The binder covers a mostly helical surface of the ubiquitin-like domain-containing protein from Macrostomum lignano, where hydrophobic side chains lie among acidic ones, along with a short strand at the C-terminus.

Target sequence: MKLTILYLSKKTAIECTEDSYELLATKVAQEIGVPIAYQKLIYKGKSLHPGSLTEQGLKNNEKVMLIGSKAMDQSEADALSSIESIEKSIADLEIRLEIIREEFSDYSQGFVPTDLRHVFLRALTKRAASITSDAESCRSSLVALLGRSTSEFANRIRERRRNSLKLLDSLQAKAESLLADLLDDDEQATNSEAEDCTLD

Starting nanobody: QVQLQESGGGLVQAGGSLRLSCAASGSLSSRTIMGWYRQAPGKEREQVAGILPGGSTFYADSVKGRFTISRDNDTVYLQMNSLKPEDTAVYYCAAYPLRGGRSYDSNYYWGQGTQVTVSS

Predicted starting complex, target first:
């Protein structure tokens, strides 16, 4: 399949040996210099998406418009690095919270040895509180990502920021609910025996 | 079936240091409580230190500030500093897998013990 890519008033002929968006995007990155992550390929007013190009209506010898930057400036690179780091941190917090919930389920079912129940419950409480603190740190970092640019890159960063804030809201609500349950159990456990060891 | 093997015991003068290691013969889940217990002659086995799922540690009051427990995968360590004659005991590694399920209780998995002797 031969295509003409229109980019900033230039025409570039690209040949795809397979009916694949991914191959097209790779060749566009190689020959035109717009990174795959920044490409927007427009065919007859619609964005192309991954998968079969012919199923999206693309035919041989047709024109596709490319929108995107060839180079990422330092400000854009910093923003991308920051949002990626924050997204990874949020994913880690979600995993940590789920582990704590599983451990609390083990505690609630009586699987924790009697002599360790007090230190176990206090450790879960400390870890859940740490999640709340770390989530607030992530929120502060997301707020600091505000830029004034109206570029397509900046719009994508704002969307990822918005999605991350939604995830943090959900995570913090879950962590606060868990903390409430842990504190209720700690009040009951205060009347327990076997406090020979203390959490460090 | 998990088997625990302690190492690093021996004879040391008061004020000295030893590092105990415990290796598991099988894979332990991250949801396993690991710890160290000790039994001195004529005394009951007592808890020394433990490390919980997620990495939180706890210590007996008699060893706090002198002993440090740590874990690297399926190996648990006990760094013992400022040793006293009262620390003389057989030290046992213990593992308690939290199953989160409906299995019948398994007991603690225990090592065979390693002797620590602290001379005055």
């Amino acid at each position: 399949m031969k295509l003409t890519i229109l980019y900033l008033s230039k025409k570039t002929a690209i040949e795809c040996t397979e009916d694949s968006y991914e191959l097209l995007a790779t060749k566009v990155a190689q020959e035109i210099g717009v990174p795959i992550a920044y490409q927007k390929l427009i065919y007859k007013g619609k964005s192309l998406h991954p998968g079969s190009l012919t199923e999206q209506g693309l035919k041989n010898n047709e024109k596709v418009m490319l929108i995107g930057s060839k180079a990422m400036d330092q400000s854009e690179a910093d923003a991308l690095s920051s949002i990626e780091s924050i997204e990874k941190s949020i994913a880690d917090l979600e995993i940590r919270l789920e582990i704590i919930r599983e451990e609390f389920s083990d505690y609630s079912q009586g699987f924790v040895p009697t002599d360790l129940r007090h230190v176990f419950l206090r450790a879960l409480t400390k870890r859940a509180a740490s999640i709340t603190s770390d989530a607030e740190s992530c929120r502060s970092s997301l707020v600091a990502l505000l830029g004034r640019s109206t570029s397509e890159f900046a719009n994508r960063i704002r969307e990822r920021r918005r999605n991350s804030l939604k995830l943090l809201d959900s995570l913090q609500a879950k962590a606060e609910s868990l903390l409430a349950d842990l504190l209720d159990d700690d009040e009951q456990a205060t009347n327990s025996e076997a406090e020979d060891c203390t959490l460090d | 079936q998990v088997q625990l093997q302690e190492s690093g015991g021996g004879l040391v003068q008061a004020g000295g240091s030893l590092r105990l290691s415990c290796a598991a013969s099988g894979s332990l889940s991250s949801r396993t409580i690991m710890g160290w217990y000790r039994q001195a002659p004529g005394k009951e086995r007592e808890q020394v230190a433990g490390i919980l799922p997620g990495g939180s540690t706890f210590y007996a009051d008699s060893v706090k500030g002198r002993f440090t427990i740590s874990r690297d995968n399926d190996t648990v360590y006990l760094q013992m500093n400022s040793l006293k004659p009262e620390d003389t005991a057989v030290y046992y590694c213990a593992a308690y897998p939290l199953r989160g399920g409906r299995s019948y209780d398994s007991n603690y998995y225990w090592g065979q013990g390693t002797q620590v002797t602290v001379s005055s």

Numbering runs sequentially along each chain, without an antibody scheme. All structures and outcomes here are computed, and none is measured in an experiment.

## Leu52 to Val

Where binder Leu52 becomes Val, predicted affinity drops. This CDR2 leucine rests against target Phe120, whereas the variant has no reliable placement on the target. The shorter valine may fail to reach the ring.

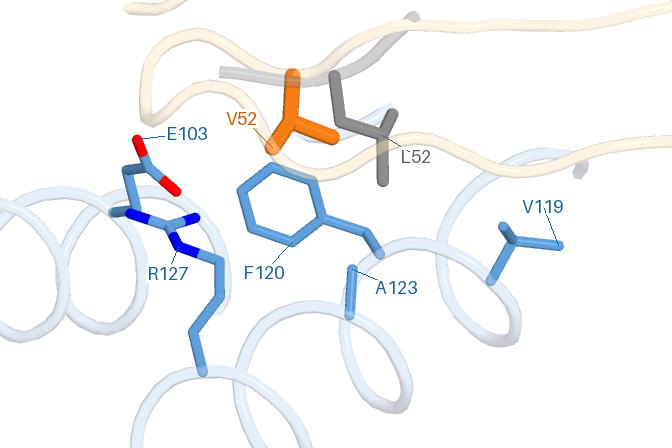
Leu52 to Val, old side chain gray and new orange, with target Glu103, Val119, Phe120, Ala123 and Arg127 in blue. Dashes in these pictures mark polar contacts in a single prediction; a bond that most other predictions lack is treated as absent in the text.

## Leu52 to Asp

The Leu52 to Asp variant's predicted affinity is far lower than the working design's. No convincing complex emerges, plausibly because a charge beside target Phe120 sheds water without gaining a partner.

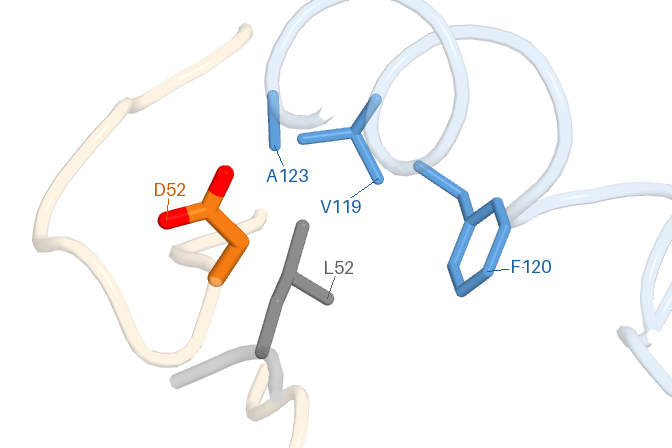
Leu52 to Asp, with target Val119, Phe120 and Ala123.

## Leu52 to Trp

Changing Leu52 to Trp brings a large predicted loss in binding. The binder's placement is again uncertain. Tryptophan is hydrophobic but bulky, so the three replacements suggest that the space beside target Phe120 selects for leucine's shape as well as its chemistry.

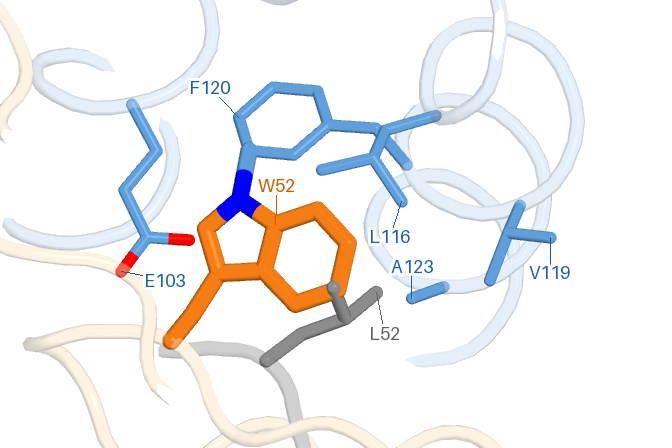
Leu52 to Trp, with target Leu116, Val119 and Phe120.

## Ile33 to Arg

In the modelled complex, the Ile33 to Arg variant binds far less favorably than the working design. The CDR1 isoleucine nestles against target Leu116 and Phe120. Arginine's contacts cannot be assigned, but its long, charged side chain probably suits that nonpolar patch poorly.

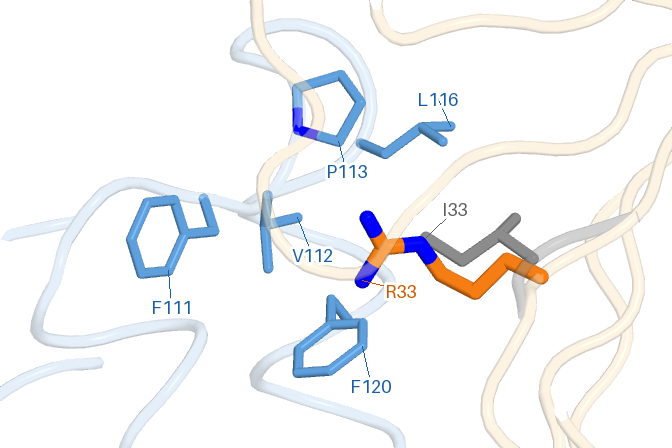
Ile33 to Arg, overlaid on the earlier pose, with target Pro113, Leu116 and Phe120.

## Phe58 to Met and Tyr96 to Lys

Where Phe58 becomes Met and Tyr96 becomes Lys, computed affinity falls. Binder Phe58 touches target Leu116, Val119 and Cys197, while binder Tyr96 meets target Pro113 and hydrogen-bonds to the Phe111 backbone. The variant finds no dependable fit. Losing either ring could matter, but their effects cannot be separated.

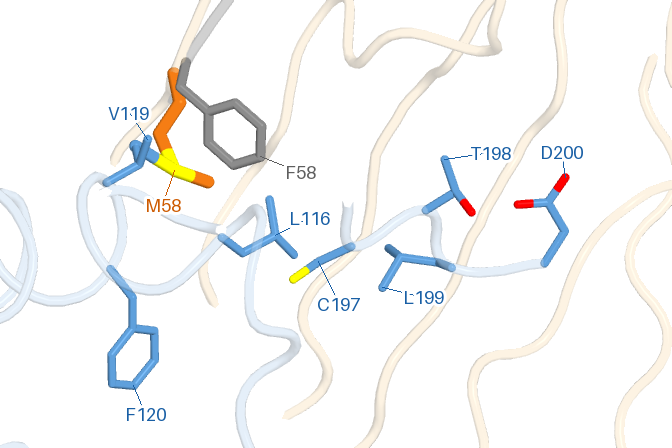
Phe58 to Met, with target Leu116, Val119 and Cys197.

## Tyr108 to His

The Tyr108 to His variant's expected affinity is higher than the working design's. The CDR3 tyrosine lies against target Pro113, which histidine only grazes. Elsewhere, binder Tyr37 gains a hydrogen bond to target Asp115, and binder Pro53 eases off target Phe120. The smaller ring may let the binder settle differently. His108 joins the working design.

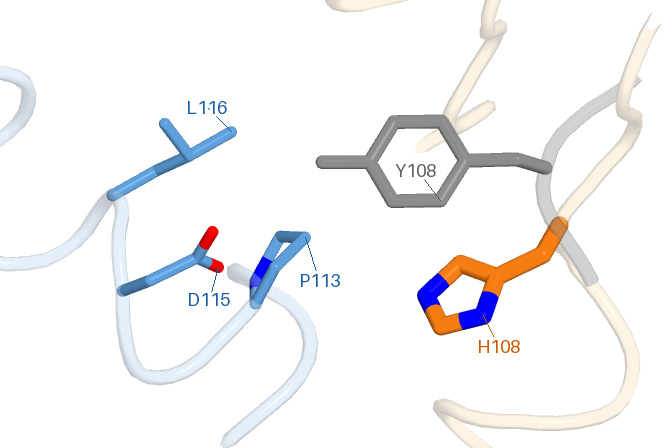
Tyr108 to His, with target Pro113, Asp115 and Leu116.

## Thr57 to Tyr and Tyr59 to Val

Changing Thr57 to Tyr and Tyr59 to Val brings a predicted loss in binding. The original CDR2 residues pair backbone to backbone with target Asp200 and Thr198, respectively; their replacements merely brush target Thr198 and Asp196. Binder Arg31 also loses contacts with target Glu102, as does binder Gln47 with target Cys197. Side chains influence backbone position, and these may disturb the strand pairing.

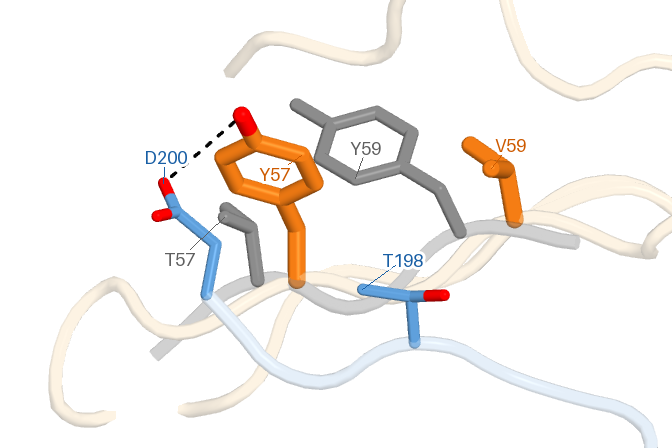
Thr57 to Tyr and Tyr59 to Val, with target Thr198 and Asp200.

## Pro53 to Arg

As modelled, the Pro53 to Arg variant binds much less favorably than the working design. Proline only skims target Glu103 and Phe120, and the variant's position is unresolved, so contacts explain little. Proline's rigidity may help shape CDR2.

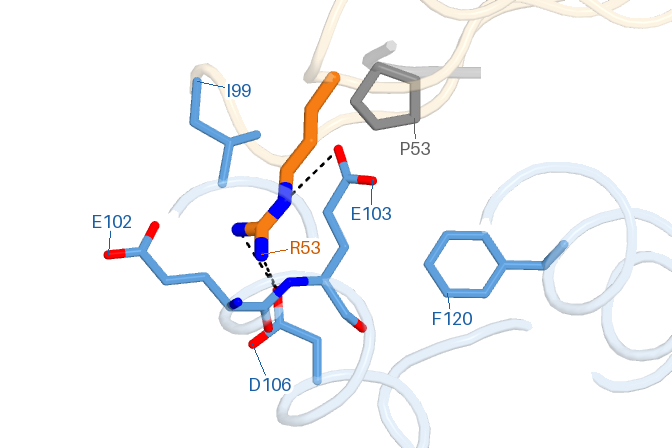
Pro53 to Arg, with target Glu102, Glu103, Asp106 and Phe120.

## Tyr104 to Phe

Where Tyr104 becomes Phe, predicted affinity is essentially preserved. Neither CDR3 residue touches the target consistently, which may be why the hydroxyl matters little. The working design keeps Tyr104.

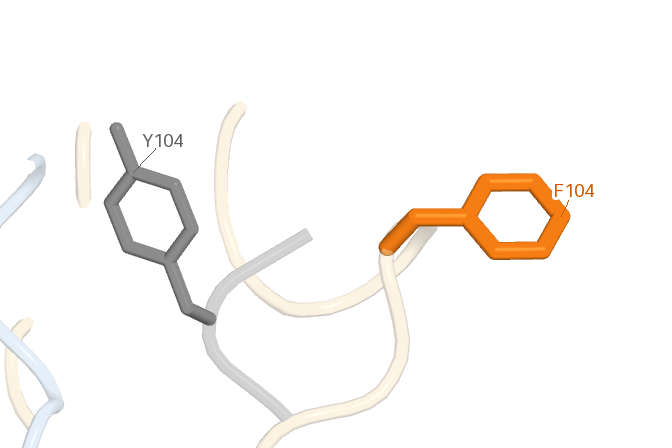
Tyr104 to Phe, with the old binder overlaid on the new pose and no target residue close enough to draw.

## Ile33 to Val

The Ile33 to Val variant's computed affinity is far lower than the working design's. Valine is just one carbon smaller, yet no trustworthy arrangement emerges. Together with the arginine result, this suggests that target Leu116 and Phe120 need a closely fitted hydrophobic partner.

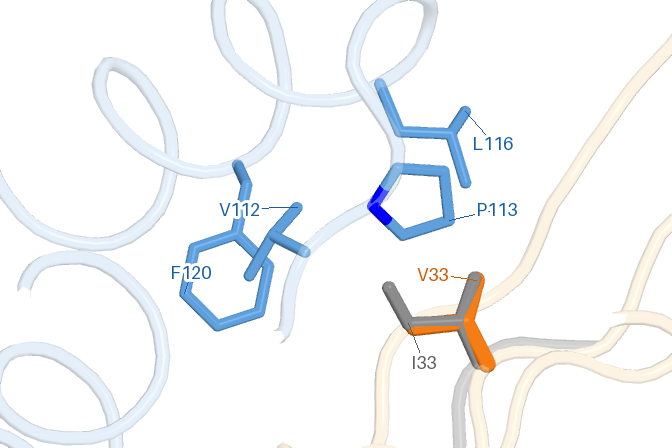
Ile33 to Val, with target Val112, Pro113, Leu116 and Phe120.

## Pro53 to Asn and Thr57 to Tyr

Changing Pro53 to Asn and Thr57 to Tyr causes a large loss in predicted binding. Proline's light contacts and threonine's backbone bond to target Asp200 give way to an uncertain interface. CDR2 may be distorted, though neither change is tested alone.

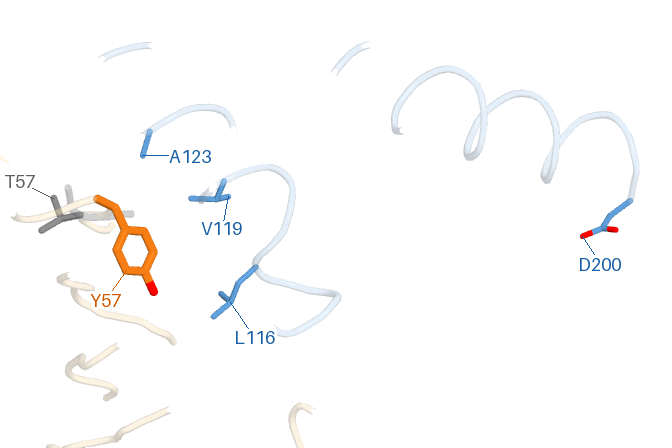
Thr57 to Tyr, with target Leu116, Val119, Ala123 and Asp200.

## Tyr96 to Phe

In the computed complex, the Tyr96 to Phe variant binds more favorably than the working design. Both rings sit against target Pro113 and Leu116, while binder Gln47 gains hydrogen bonds to the side chain and backbone of target Asp115. Removing the hydroxyl may spare the cost of burying a polar group. Phe96 is carried forward.

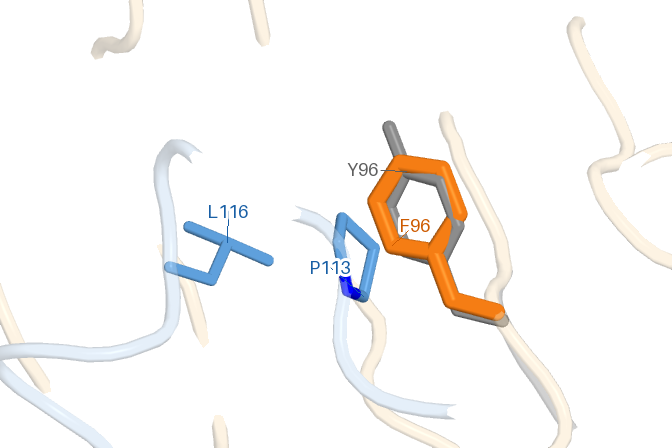
Tyr96 to Phe, with target Pro113 and Leu116.

## Tyr104 to Arg

The Tyr104 to Arg variant's expected affinity is about the same as the working design's. Arginine, like tyrosine, makes no lasting target contact, so its charge probably remains in water. Tyr104 stays.

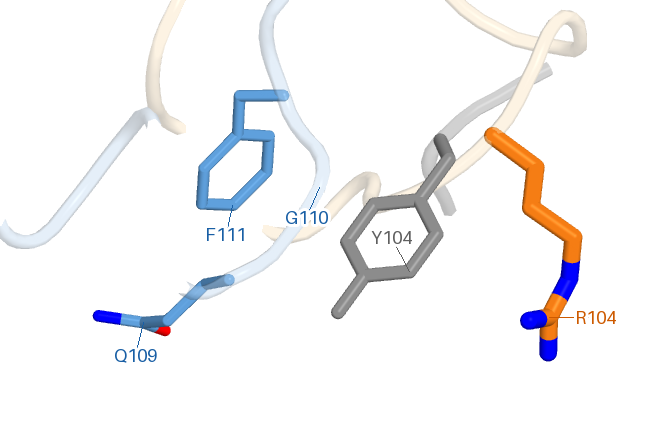
Tyr104 to Arg, with target Gln109, Gly110 and Phe111.

## Phe58 to Tyr and Arg99 to Pro

Where Phe58 becomes Tyr and Arg99 becomes Pro, predicted affinity climbs. Tyrosine keeps the ring's contacts with target Leu116, Val119, Cys197 and Leu199. In CDR3, proline meets target Phe111, whereas arginine has no stable partner. The backbone of binder Pro53 gains a hydrogen bond to target Arg127, although binder Gln47 and Leu98 lose their packing against target Leu116 and Val112, respectively. Either change could supply the benefit, and both are kept.

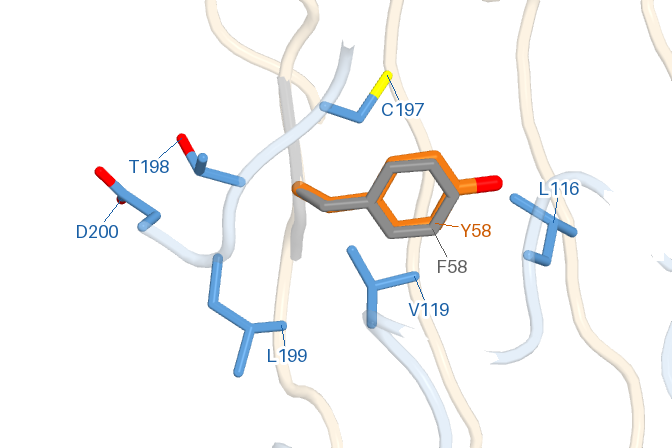
Phe58 to Tyr, with target Leu116, Val119, Cys197 and Leu199.

## Thr57 to Ser and Leu98 to Glu

Changing Thr57 to Ser and Leu98 to Glu brings a steep predicted loss in binding. Threonine's backbone bonds to target Asp200, and leucine lies against target Asp106, Phe111 and Phe120; the variant cannot be placed reliably. Glutamate would put a negative charge beside an aspartate and two aromatic rings, a plausible penalty, though serine may contribute.

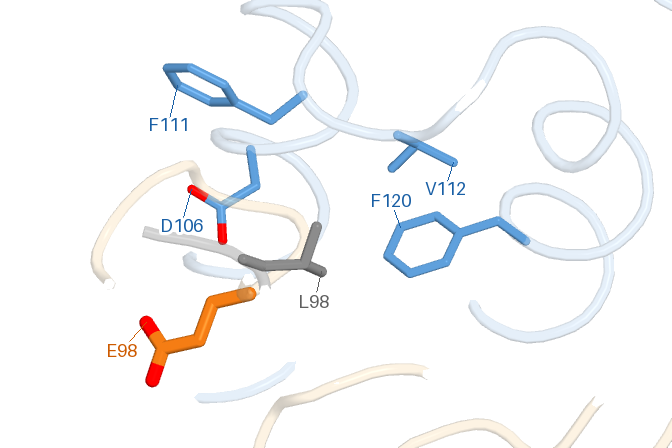
Leu98 to Glu, overlaid on the earlier pose, with target Asp106, Phe111, Val112 and Phe120.

## What the target favors

The best design combines Tyr108 to His, Tyr96 to Phe, Phe58 to Tyr and Arg99 to Pro. It is predicted to bind far better than the starting nanobody, with moderate confidence in its modelled interface.

Final sequence: QVQLQESGGGLVQAGGSLRLSCAASGSLSSRTIMGWYRQAPGKEREQVAGILPGGSTYYADSVKGRFTISRDNDTVYLQMNSLKPEDTAVYYCAAFPLPGGRSYDSNHYWGQGTQVTVSS

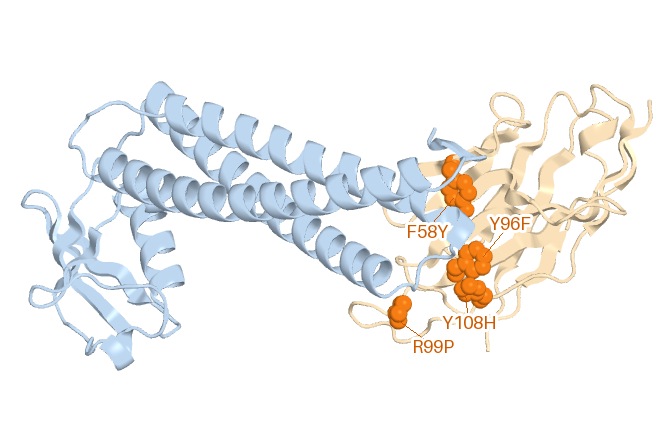
The final complex, target pale blue and binder pale orange, with side chains that differ from the start as orange spheres.

The predictions favor a closely fitted hydrophobic center: binder Ile33, Leu52 and Leu98 around target Phe120, and aromatic rings at binder positions 58 and 96 against target Leu116. They also favor histidine over tyrosine at binder position 108 and, at least alongside Tyr58, Pro99 against target Phe111.

Around this center, the favored design keeps polar contacts. Binder Arg31 forms salt bridges with target Glu102 and Asp106, binder Tyr37 and Gln47 hydrogen-bond to target Asp115, and the backbones of binder Thr57, Tyr59 and Asp61 pair with the target's C-terminal stretch.

The predictions argue against adding charge to the hydrophobic center, resizing binder Ile33 or Leu52, replacing binder Pro53, or disturbing the strand pairing. Binder position 104 tolerates both phenylalanine and arginine but gains from neither.